# Changing a nanobody's interface with ClpS

A tryptophan sits on a strand of ClpS, the bacterial Clp protease adapter, forming an aromatic patch with a nearby tyrosine. The starting nanobody covered it with CDR3, while its arginines paired with surrounding acidic residues.

Target sequence: MDRKKTPYMAKPLADDETREKDRLAPLYWVVMHNDPVTTMDFVVNIIMKVFSIDYNDAVDIMYNIHNDGLEYITLMPLERAEMKVEQVHLAARRLNYPLTCTIEPEQA

Starting nanobody: EVQVVESGGGLVQPGGSLRLSCAASGFSFATGRYAVGWYRQAPGNQHERVAIIDRFGRTHYPDSVKGRFTISRDNAKNTGYLQMNSLKSEDTAVYYCATIELSADTGPRYYWGQGTQVTVSS

Predicted complex (target, then binder):
């Protein structure tokens, strides 16, 4: 049995009524990963444009990606996360950049 | 050692307000990469997230509390807050604060408080 405390992942859902309420709507982290090809300017600009994050915060995220290998950008519902990740990938691939985002469920 | 302590719960009439506090120690809101979340659990139900605020101040609320609850944080005081307005009987629950450390090595790490009871009853 998983000993971690999580608000939505550690226990099976037994009540269909509660699954239809907001407390059953899990969120997902969008995670952006470092690579050796994508330029720092592109990373800052894509964070600003796709995730609506201001310049100073986008620069901080870019440096964290560079220094630590990845950064947790923000939380959102799954369908929105998938759409945002595809927007990043589409824009990156047009310039032959391998910039990659992944989606990780909220563990709490 | 990281510790999280909630306060501010209590009994309130419908339509009333409460402000919950979440005091953290053992690391710094000002220098760390973390989010603050508020969660609640009523008897017989799973935990439900009612608010989350990231290190940049961006917030997320489920529809059930949007417009009524406001999360905030004071990095200098190492404290998160949940302002709960227009309370309804459906808001009755134990409210938990989590400080969520965002680490590239381990992923998100949750540090939970003990919970504070909120009861909305006429």
């Amino acid at each position: 049995m998983d000993r971690k405390k999580t608000p939505y992942m550690a226990k099976p859902l037994a009540d269909d009524e509660t699954r239809e309420k907001d407390r059953l709507a899990p969120l997902y982290w969008v995670v952006m990963h470092n690579d050796p090809v994508t330029t720092m300017d592109f990373v800052v600009n894509i964070i600003m444009k796709v995730f609506s994050i201001d310049y100073n915060d986008a620069v901080d995220i870019m440096y964290n990606i560079h220094n630590d290998g990845l950064e947790y950008i923000t939380l959102m519902p799954l369908e929105r996360a998938e759409m945002k990740v595809e927007q990043v990938h589409l824009a990156a691939r047009r310039l032959n950049y391998p910039l990659t985002c992944t989606i990780e469920p909220e563990q709490a | 050692e990281v510790q999280v302590v909630e306060s501010g719960g209590g009994l309130v009439q419908p339509g009333g307000s409460l402000r919950l506090s979440c005091a953290a120690s053992g690391f710094s809101f000002a220098t760390g990469r973390y989010a603050v979340g508020w969660y609640r659990q009523a008897p017989g139900n799973q935990h439900e997230r009612v608010a989350i605020i990231d290190r940049f101040g961006r917030t997320h609320y489920p529809d059930s509390v949007k417009g009524r609850f406001t999360i905030s944080r004071d990095n200098a005081k190492n404290t998160g807050y949940l302002q709960m307005n227009s309370l309804k009987s459906e808001d009755t629950a134990v409210y938990y604060c989590a400080t969520i450390e965002l680490s590239a090595d381990t992923g998100p790490r949750y540090y939970w408080g003990q919970g504070t009871q909120v009861t909305v009853s006429s």

All structures and binding outcomes here were computational estimates, and none was measured. Numbering runs sequentially along each chain, not by an antibody scheme. Every change was made in the nanobody, on the best design so far, called the incumbent.

## Leu102 to Glu, Pro108 to Asn

Both original CDR3 residues rested on target Trp29 and Tyr72. Predicted binding was far weaker, and the starting design stayed. The mutant could not be placed reliably, plausibly because polar side chains made a poor cover for aromatic rings.

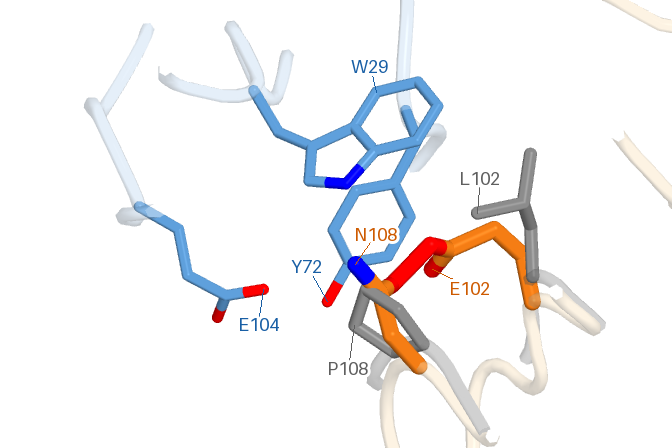
Leu102 to Glu and Pro108 to Asn overlaid on the earlier pose, with old side chains gray, new ones orange, and target Trp29, Tyr72 and Glu104 blue. These views use one predicted model apiece and draw its polar contacts as dashes; some don't hold up in repeat predictions, and the text doesn't count them.

## Asp105 to Arg, Tyr110 to Phe

In CDR3, Asp105 had no lasting contact, while Tyr110 hydrogen-bonded to target Glu106 and leaned on Gln107. The mutant outperformed the start in silico and became the incumbent. Arg105 stayed free, Phe110 lay against target Glu106 and Gln107, and a shifted pose brought binder Ala35 onto target Trp29. Either packing or added positive charge near an acidic site may have helped.

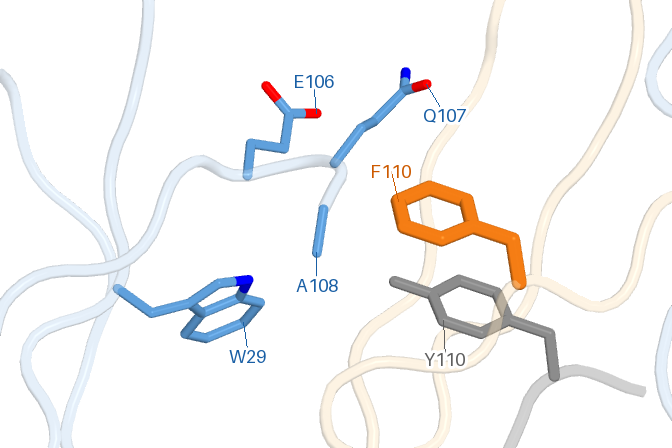
Tyr110 to Phe, with target Trp29, Glu106 and Gln107.

## Arg55 to Tyr

Arg55 in CDR2 formed a salt bridge with target Glu71 and a hydrogen bond to the Tyr72 backbone. The predicted effect was strongly negative. Tyr55 only grazed target Asp57, and binder Arg33 stopped packing against target Asn64. A neutral ring apparently could not replace arginine's charged, hydrogen-donating tip.

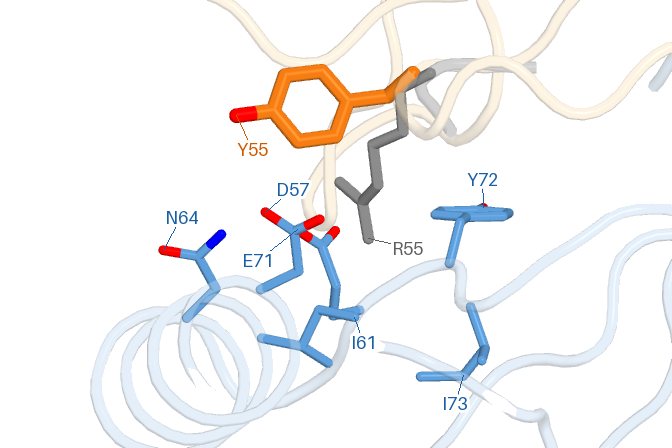
Arg55 to Tyr, with target Asp57, Glu71 and Tyr72.

## Ala35 to Ile, Ile100 to Val

Ala35 in CDR1 touched target Trp29, whereas Ile100 in CDR3 had no consistent partner. This mutant was a poorer predicted binder. Ile35 still met the tryptophan and Val100 brushed it, but the pose moved. Extra bulk at 35 may have displaced the nanobody, though neither change was tried alone.

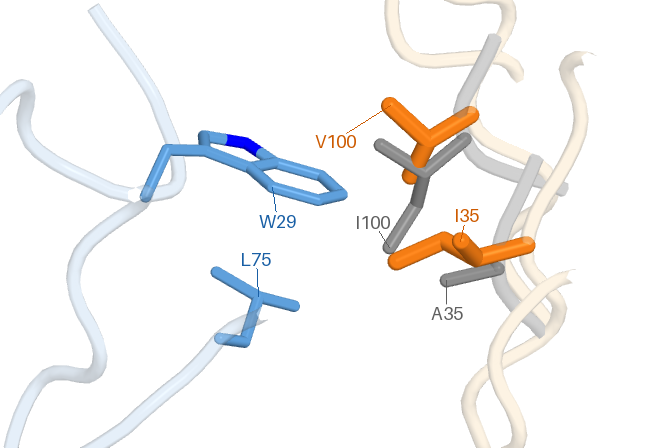
Ala35 to Ile and Ile100 to Val, with target Trp29 and Leu75.

## Leu102 to Ala, Pro108 to Val

Leu102 covered target Trp29 and Tyr72, while Pro108 now reached only Tyr72. Predicted binding was stronger, and both changes were kept. Ala102 and Val108 each contacted both rings, although binder Ala35 eased off target Trp29 and binder Phe56 left target Ile61. The compact nonpolar pair may have fitted the patch more comfortably.

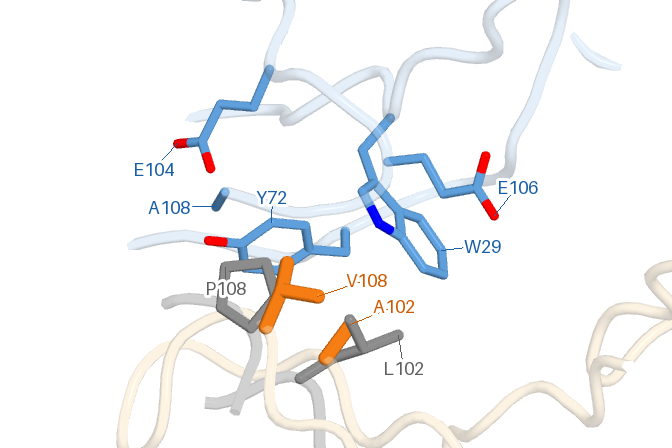
Leu102 to Ala and Pro108 to Val, with target Trp29 and Tyr72.

## Asp54 to Asn, Val108 to Arg

Asp54 in CDR2 hydrogen-bonded to target Thr74, and Val108 sat on the aromatic patch. The mutant underperformed badly in silico. Yet Asn54 kept the bond, and in a shifted pose Arg108 retained both rings, adding a salt bridge to target Glu104 and a bond to the Pro105 backbone. These contacts did not explain the loss.

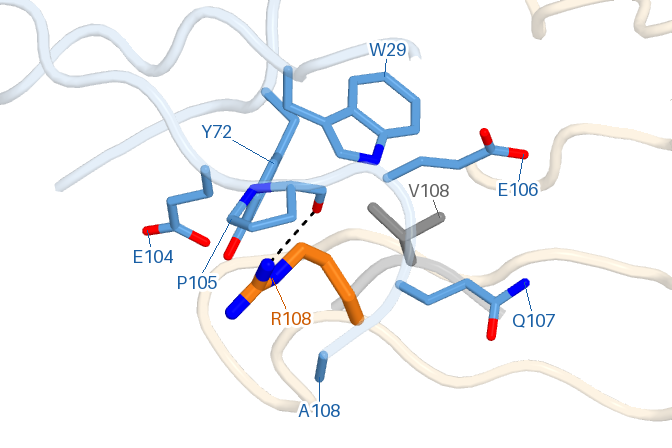
Val108 to Arg, with target Trp29, Tyr72, Glu104 and Pro105.

## Gly107 to Ala

Gly107 in CDR3 only skimmed target Tyr72. Predicted binding was essentially unchanged, so the incumbent stayed. The pose shifted, but alanine's contact was just as faint, suggesting its methyl group had little to offer.

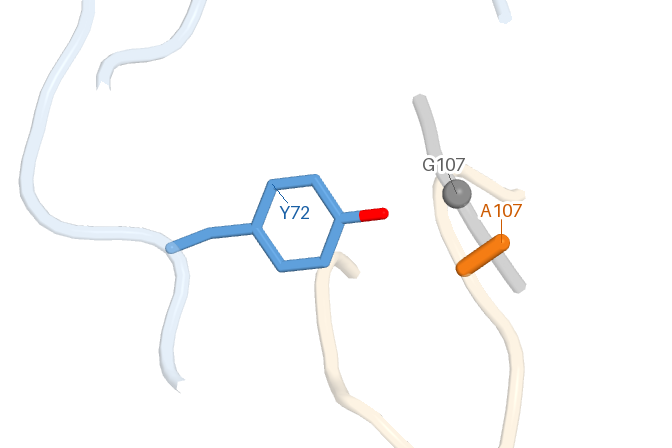
Gly107 to Ala, with target Tyr72.

## Phe56 to Glu

Phe56 in CDR2 lay against target Ile53 and Asp57. The change was predicted to diminish binding sharply. Glu56 put a negative charge beside that aspartate, the pose moved, and binder Arg55 switched its salt bridge from target Glu71 to Asp57. Repulsion and lost packing probably both contributed.

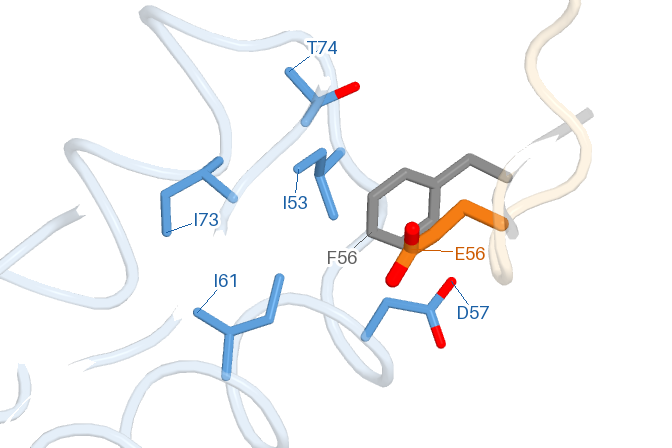
Phe56 to Glu, with target Ile53 and Asp57.

## Arg55 to Gln, Arg58 to Lys

Arg55 held target Glu71 and Tyr72, while Arg58, also in CDR2, hydrogen-bonded to the backbone of target Phe51 and Ser52. The result was a much poorer predicted binder. Gln55 found no stable partner, and Lys58 kept only the Phe51 bond. Lysine preserves charge but lacks arginine's broad hydrogen-bonding group, so either change could have hurt.

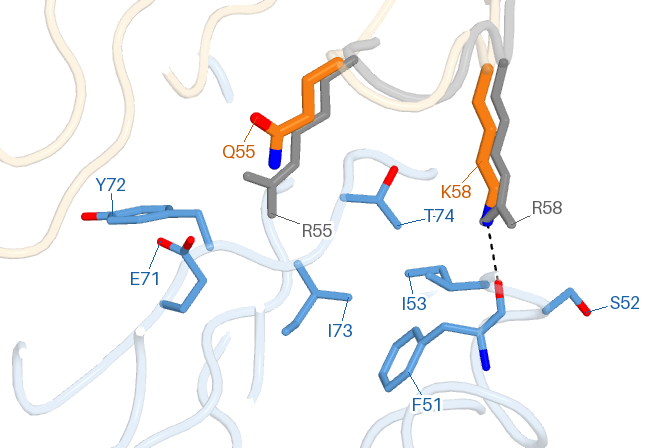
Arg55 to Gln and Arg58 to Lys, with target Phe51, Ser52, Glu71 and Tyr72.

## Arg55 to Ile, Ala102 to Phe

Arg55 paired with target Glu71, and Ala102 touched target Trp29 and Tyr72. Predicted binding weakened. Phe102 met the same rings in a shifted pose, while Ile55 disengaged. The missing salt bridge could account for the decline, leaving phenylalanine's own effect unclear.

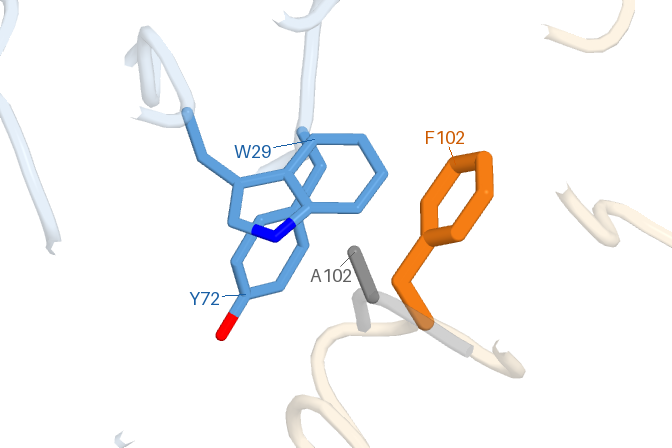
Ala102 to Phe, with target Trp29 and Tyr72.

## Arg55 to Thr

This change again replaced the arginine linking target Glu71 and the Tyr72 backbone. Its predicted effect was negative. Thr55 made no lasting contact, presumably being too short and lacking the charge.

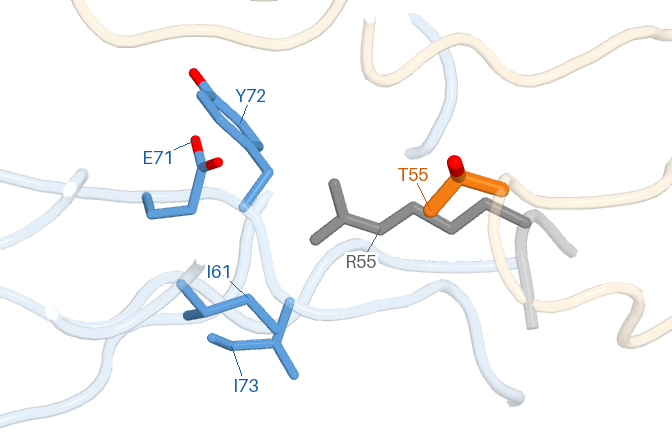
Arg55 to Thr, with target Glu71 and Tyr72.

## Arg33 to Asn

Arg33 in CDR1 hydrogen-bonded to target Asn64 and formed salt bridges with Asp68 and Glu71. The change was predicted to boost binding and was carried forward. Asn33 traded those contacts for a hydrogen bond to the target Tyr72 backbone. A short side chain may cost less to immobilize, and it may have eased competition with binder Arg55 for target Glu71.

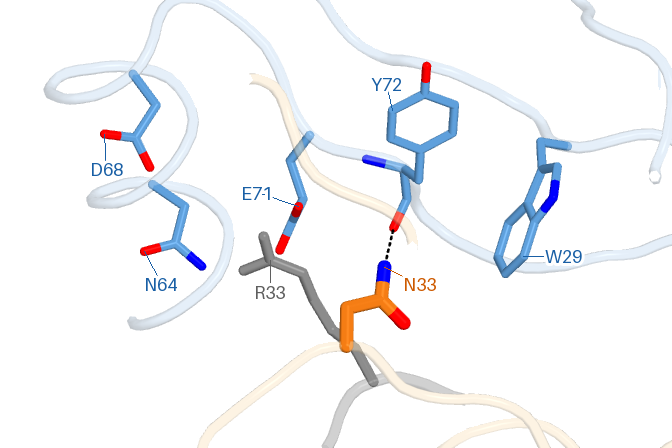
Arg33 to Asn, with target Asn64, Asp68, Glu71 and Tyr72.

## Phe110 to Tyr

Phe110 rested against target Glu106 and Gln107. The predicted effect was neutral, and phenylalanine stayed. Tyr110 kept the Gln107 contact and bonded to the Glu106 backbone, while binder Glu48 left target Leu24. Either ring seemed acceptable.

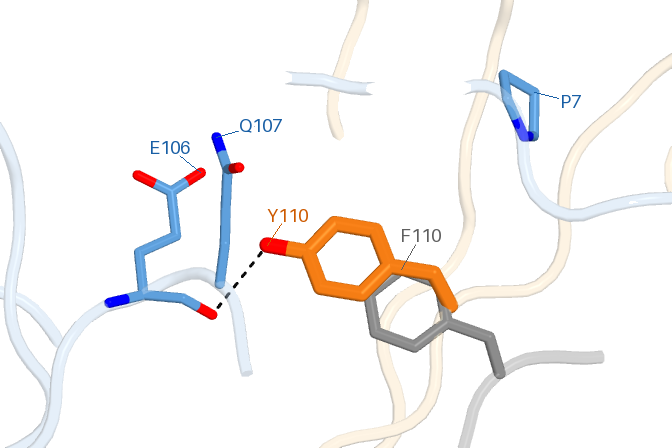
Phe110 to Tyr, with target Pro7, Glu106 and Gln107.

## Arg58 to Tyr, Arg109 to Pro

Arg58 gripped the backbone of target Phe51 and Ser52, while Arg109 in CDR3 had no regular partner. Predicted binding was much weaker, and no dependable pose emerged. Tyrosine may have lost the backbone bonds, or proline may have distorted CDR3.

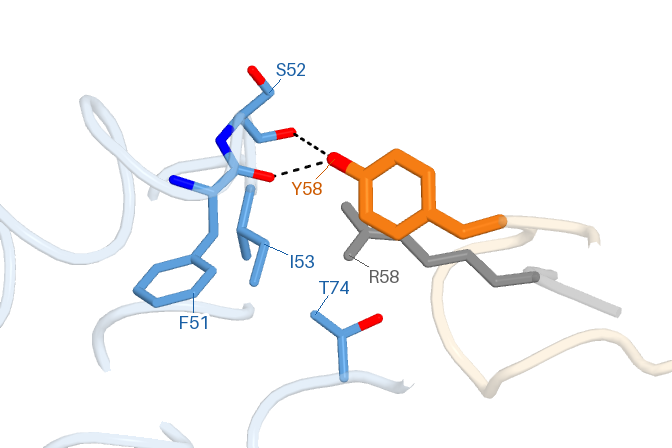
Arg58 to Tyr, with target Phe51 and Ser52.

## Ile52 to Pro

Ile52 in CDR2 nestled against target Leu75. The mutant underperformed by a wide margin in silico. Pro52 touched target Leu27 instead, and binder Phe56 lost target Thr74. Proline's rigid backbone, which lacks an amide hydrogen, may have unsettled CDR2.

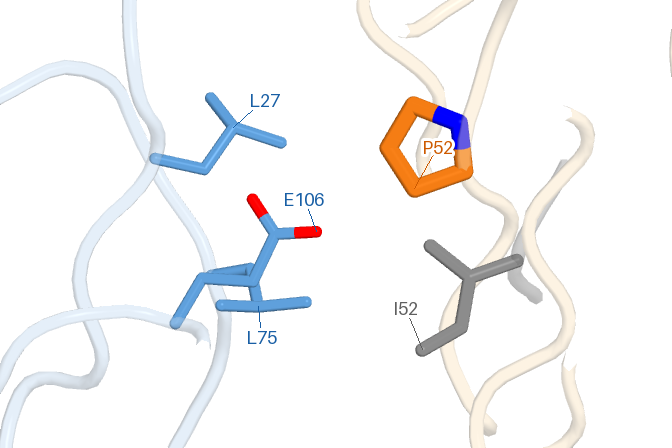
Ile52 to Pro, with target Leu27 and Leu75.

## Arg55 to Asn

Arg55 still engaged target Glu71 and the Tyr72 backbone. Asparagine made a far poorer predicted binder. The pose moved and Asn55 held nothing steadily, suggesting that polarity without reach or charge was insufficient.

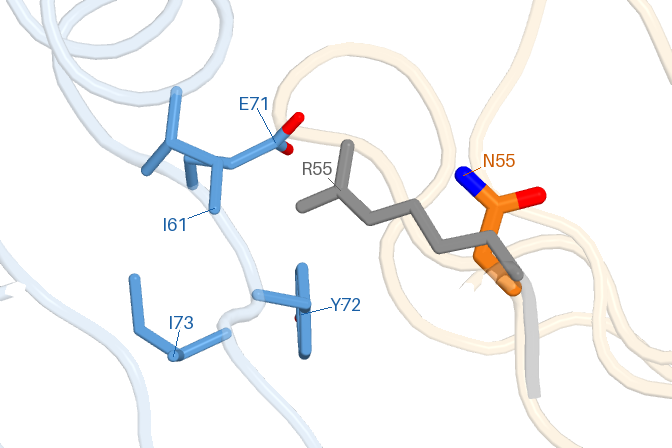
Arg55 to Asn, with target Glu71 and Tyr72.

## Arg58 to His, Phe110 to Tyr

Arg58 bonded to target Phe51 and Ser52, and Phe110 contacted target Glu106 and Gln107. Together the changes were predicted to diminish binding greatly. His58 merely brushed target Phe51 and Thr74, while Tyr110 hydrogen-bonded to target Glu106. Since Tyr110 alone had been neutral, losing arginine's backbone bonds was the likely cause.

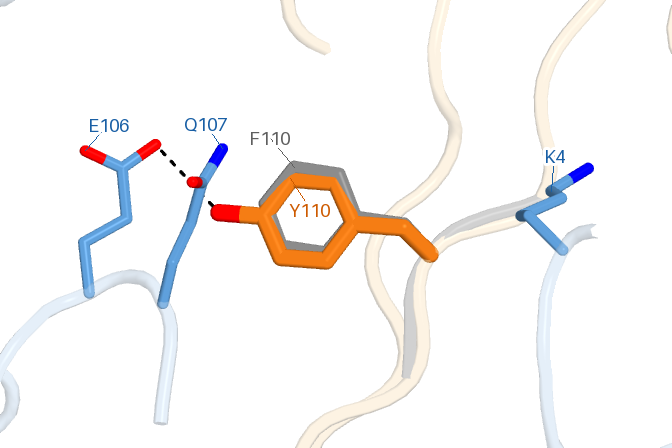
Phe110 to Tyr, with the old binder overlaid on the new pose beside target Lys4, Glu106 and Gln107.

## Ala35 to Val, Phe56 to Val

Ala35 scarcely reached target Trp29, while Phe56 spanned target Ile53, Asp57 and Thr74. Predicted binding fell steeply. In a shifted pose, Val35 gained packing against target Trp29 and Leu75, but Val56 kept only target Ile53. Reduced coverage at 56, crowding at 35, or both could have been responsible.

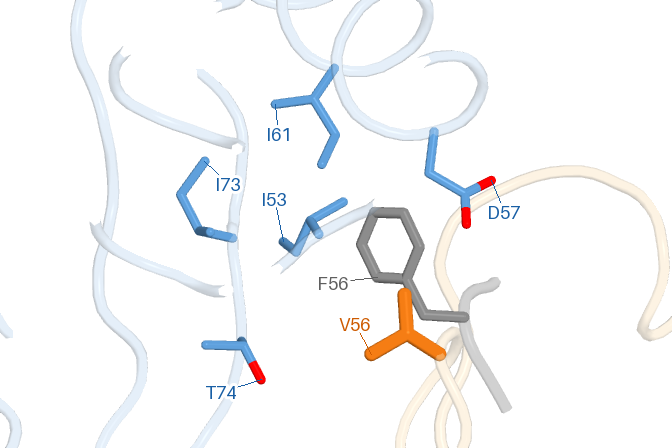
Phe56 to Val, with target Ile53, Asp57 and Thr74.

## Asp54 to Thr, Phe56 to Ser

Asp54 hydrogen-bonded to target Thr74, which Phe56 also touched along with target Ile53 and Asp57. The predicted effect was heavily negative, with no trustworthy pose. Losing the ring would fit the other position 56 mutants, though Thr54 may also have mattered.

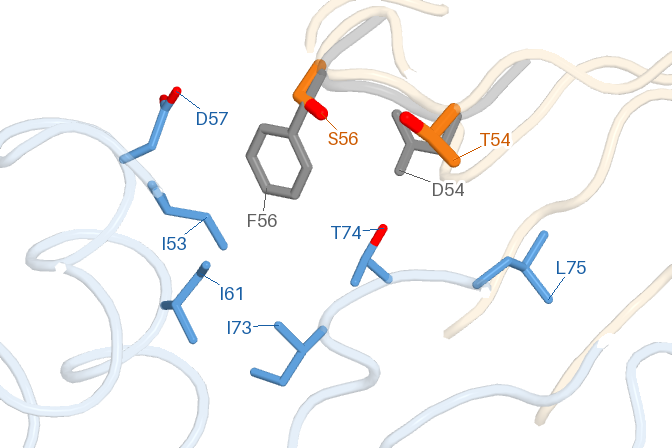
Asp54 to Thr and Phe56 to Ser overlaid on the earlier pose, with target Ile53, Asp57 and Thr74.

## The resulting design

The Arg33 to Asn mutant was best overall, a far better predicted binder than the start, with a confidently modelled interface. It also carried Leu102 to Ala, Asp105 to Arg, Pro108 to Val and Tyr110 to Phe.

Final nanobody: EVQVVESGGGLVQPGGSLRLSCAASGFSFATGNYAVGWYRQAPGNQHERVAIIDRFGRTHYPDSVKGRFTISRDNAKNTGYLQMNSLKSEDTAVYYCATIEASARTGVRFYWGQGTQVTVSS

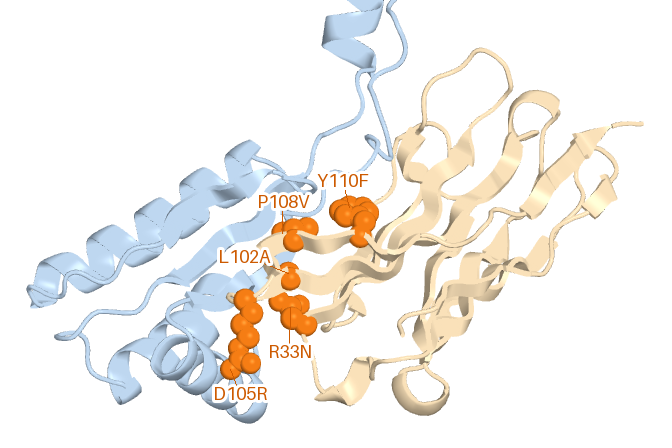
The final complex, with ClpS pale blue, the nanobody pale orange and its changed side chains as orange spheres.

## What ClpS wants from a binder

The predictions favored preserving CDR2: Arg55 for target Glu71 and the Tyr72 backbone, Arg58 for the backbone of target Phe51 and Ser52, a broad ring at 56 over target Ile53, Asp57 and Thr74, and Ile52 against target Leu75. Every mutant replacing one of these underperformed in silico.

Over target Trp29 and Tyr72, they favored compact nonpolar residues at binder positions 102 and 108, with a short hydrogen-bonding residue at 33. Phe or Tyr suited position 110. Framework Tyr39 and Arg49 held target Glu106 but were never varied.

The predictions argued against negative charge beside target Asp57 and proline at binder position 52. On the weaker evidence of paired changes, they also disfavored bulk at 35 and polar side chains at 102 or 108. Extra salt bridges did not guarantee stronger predicted binding.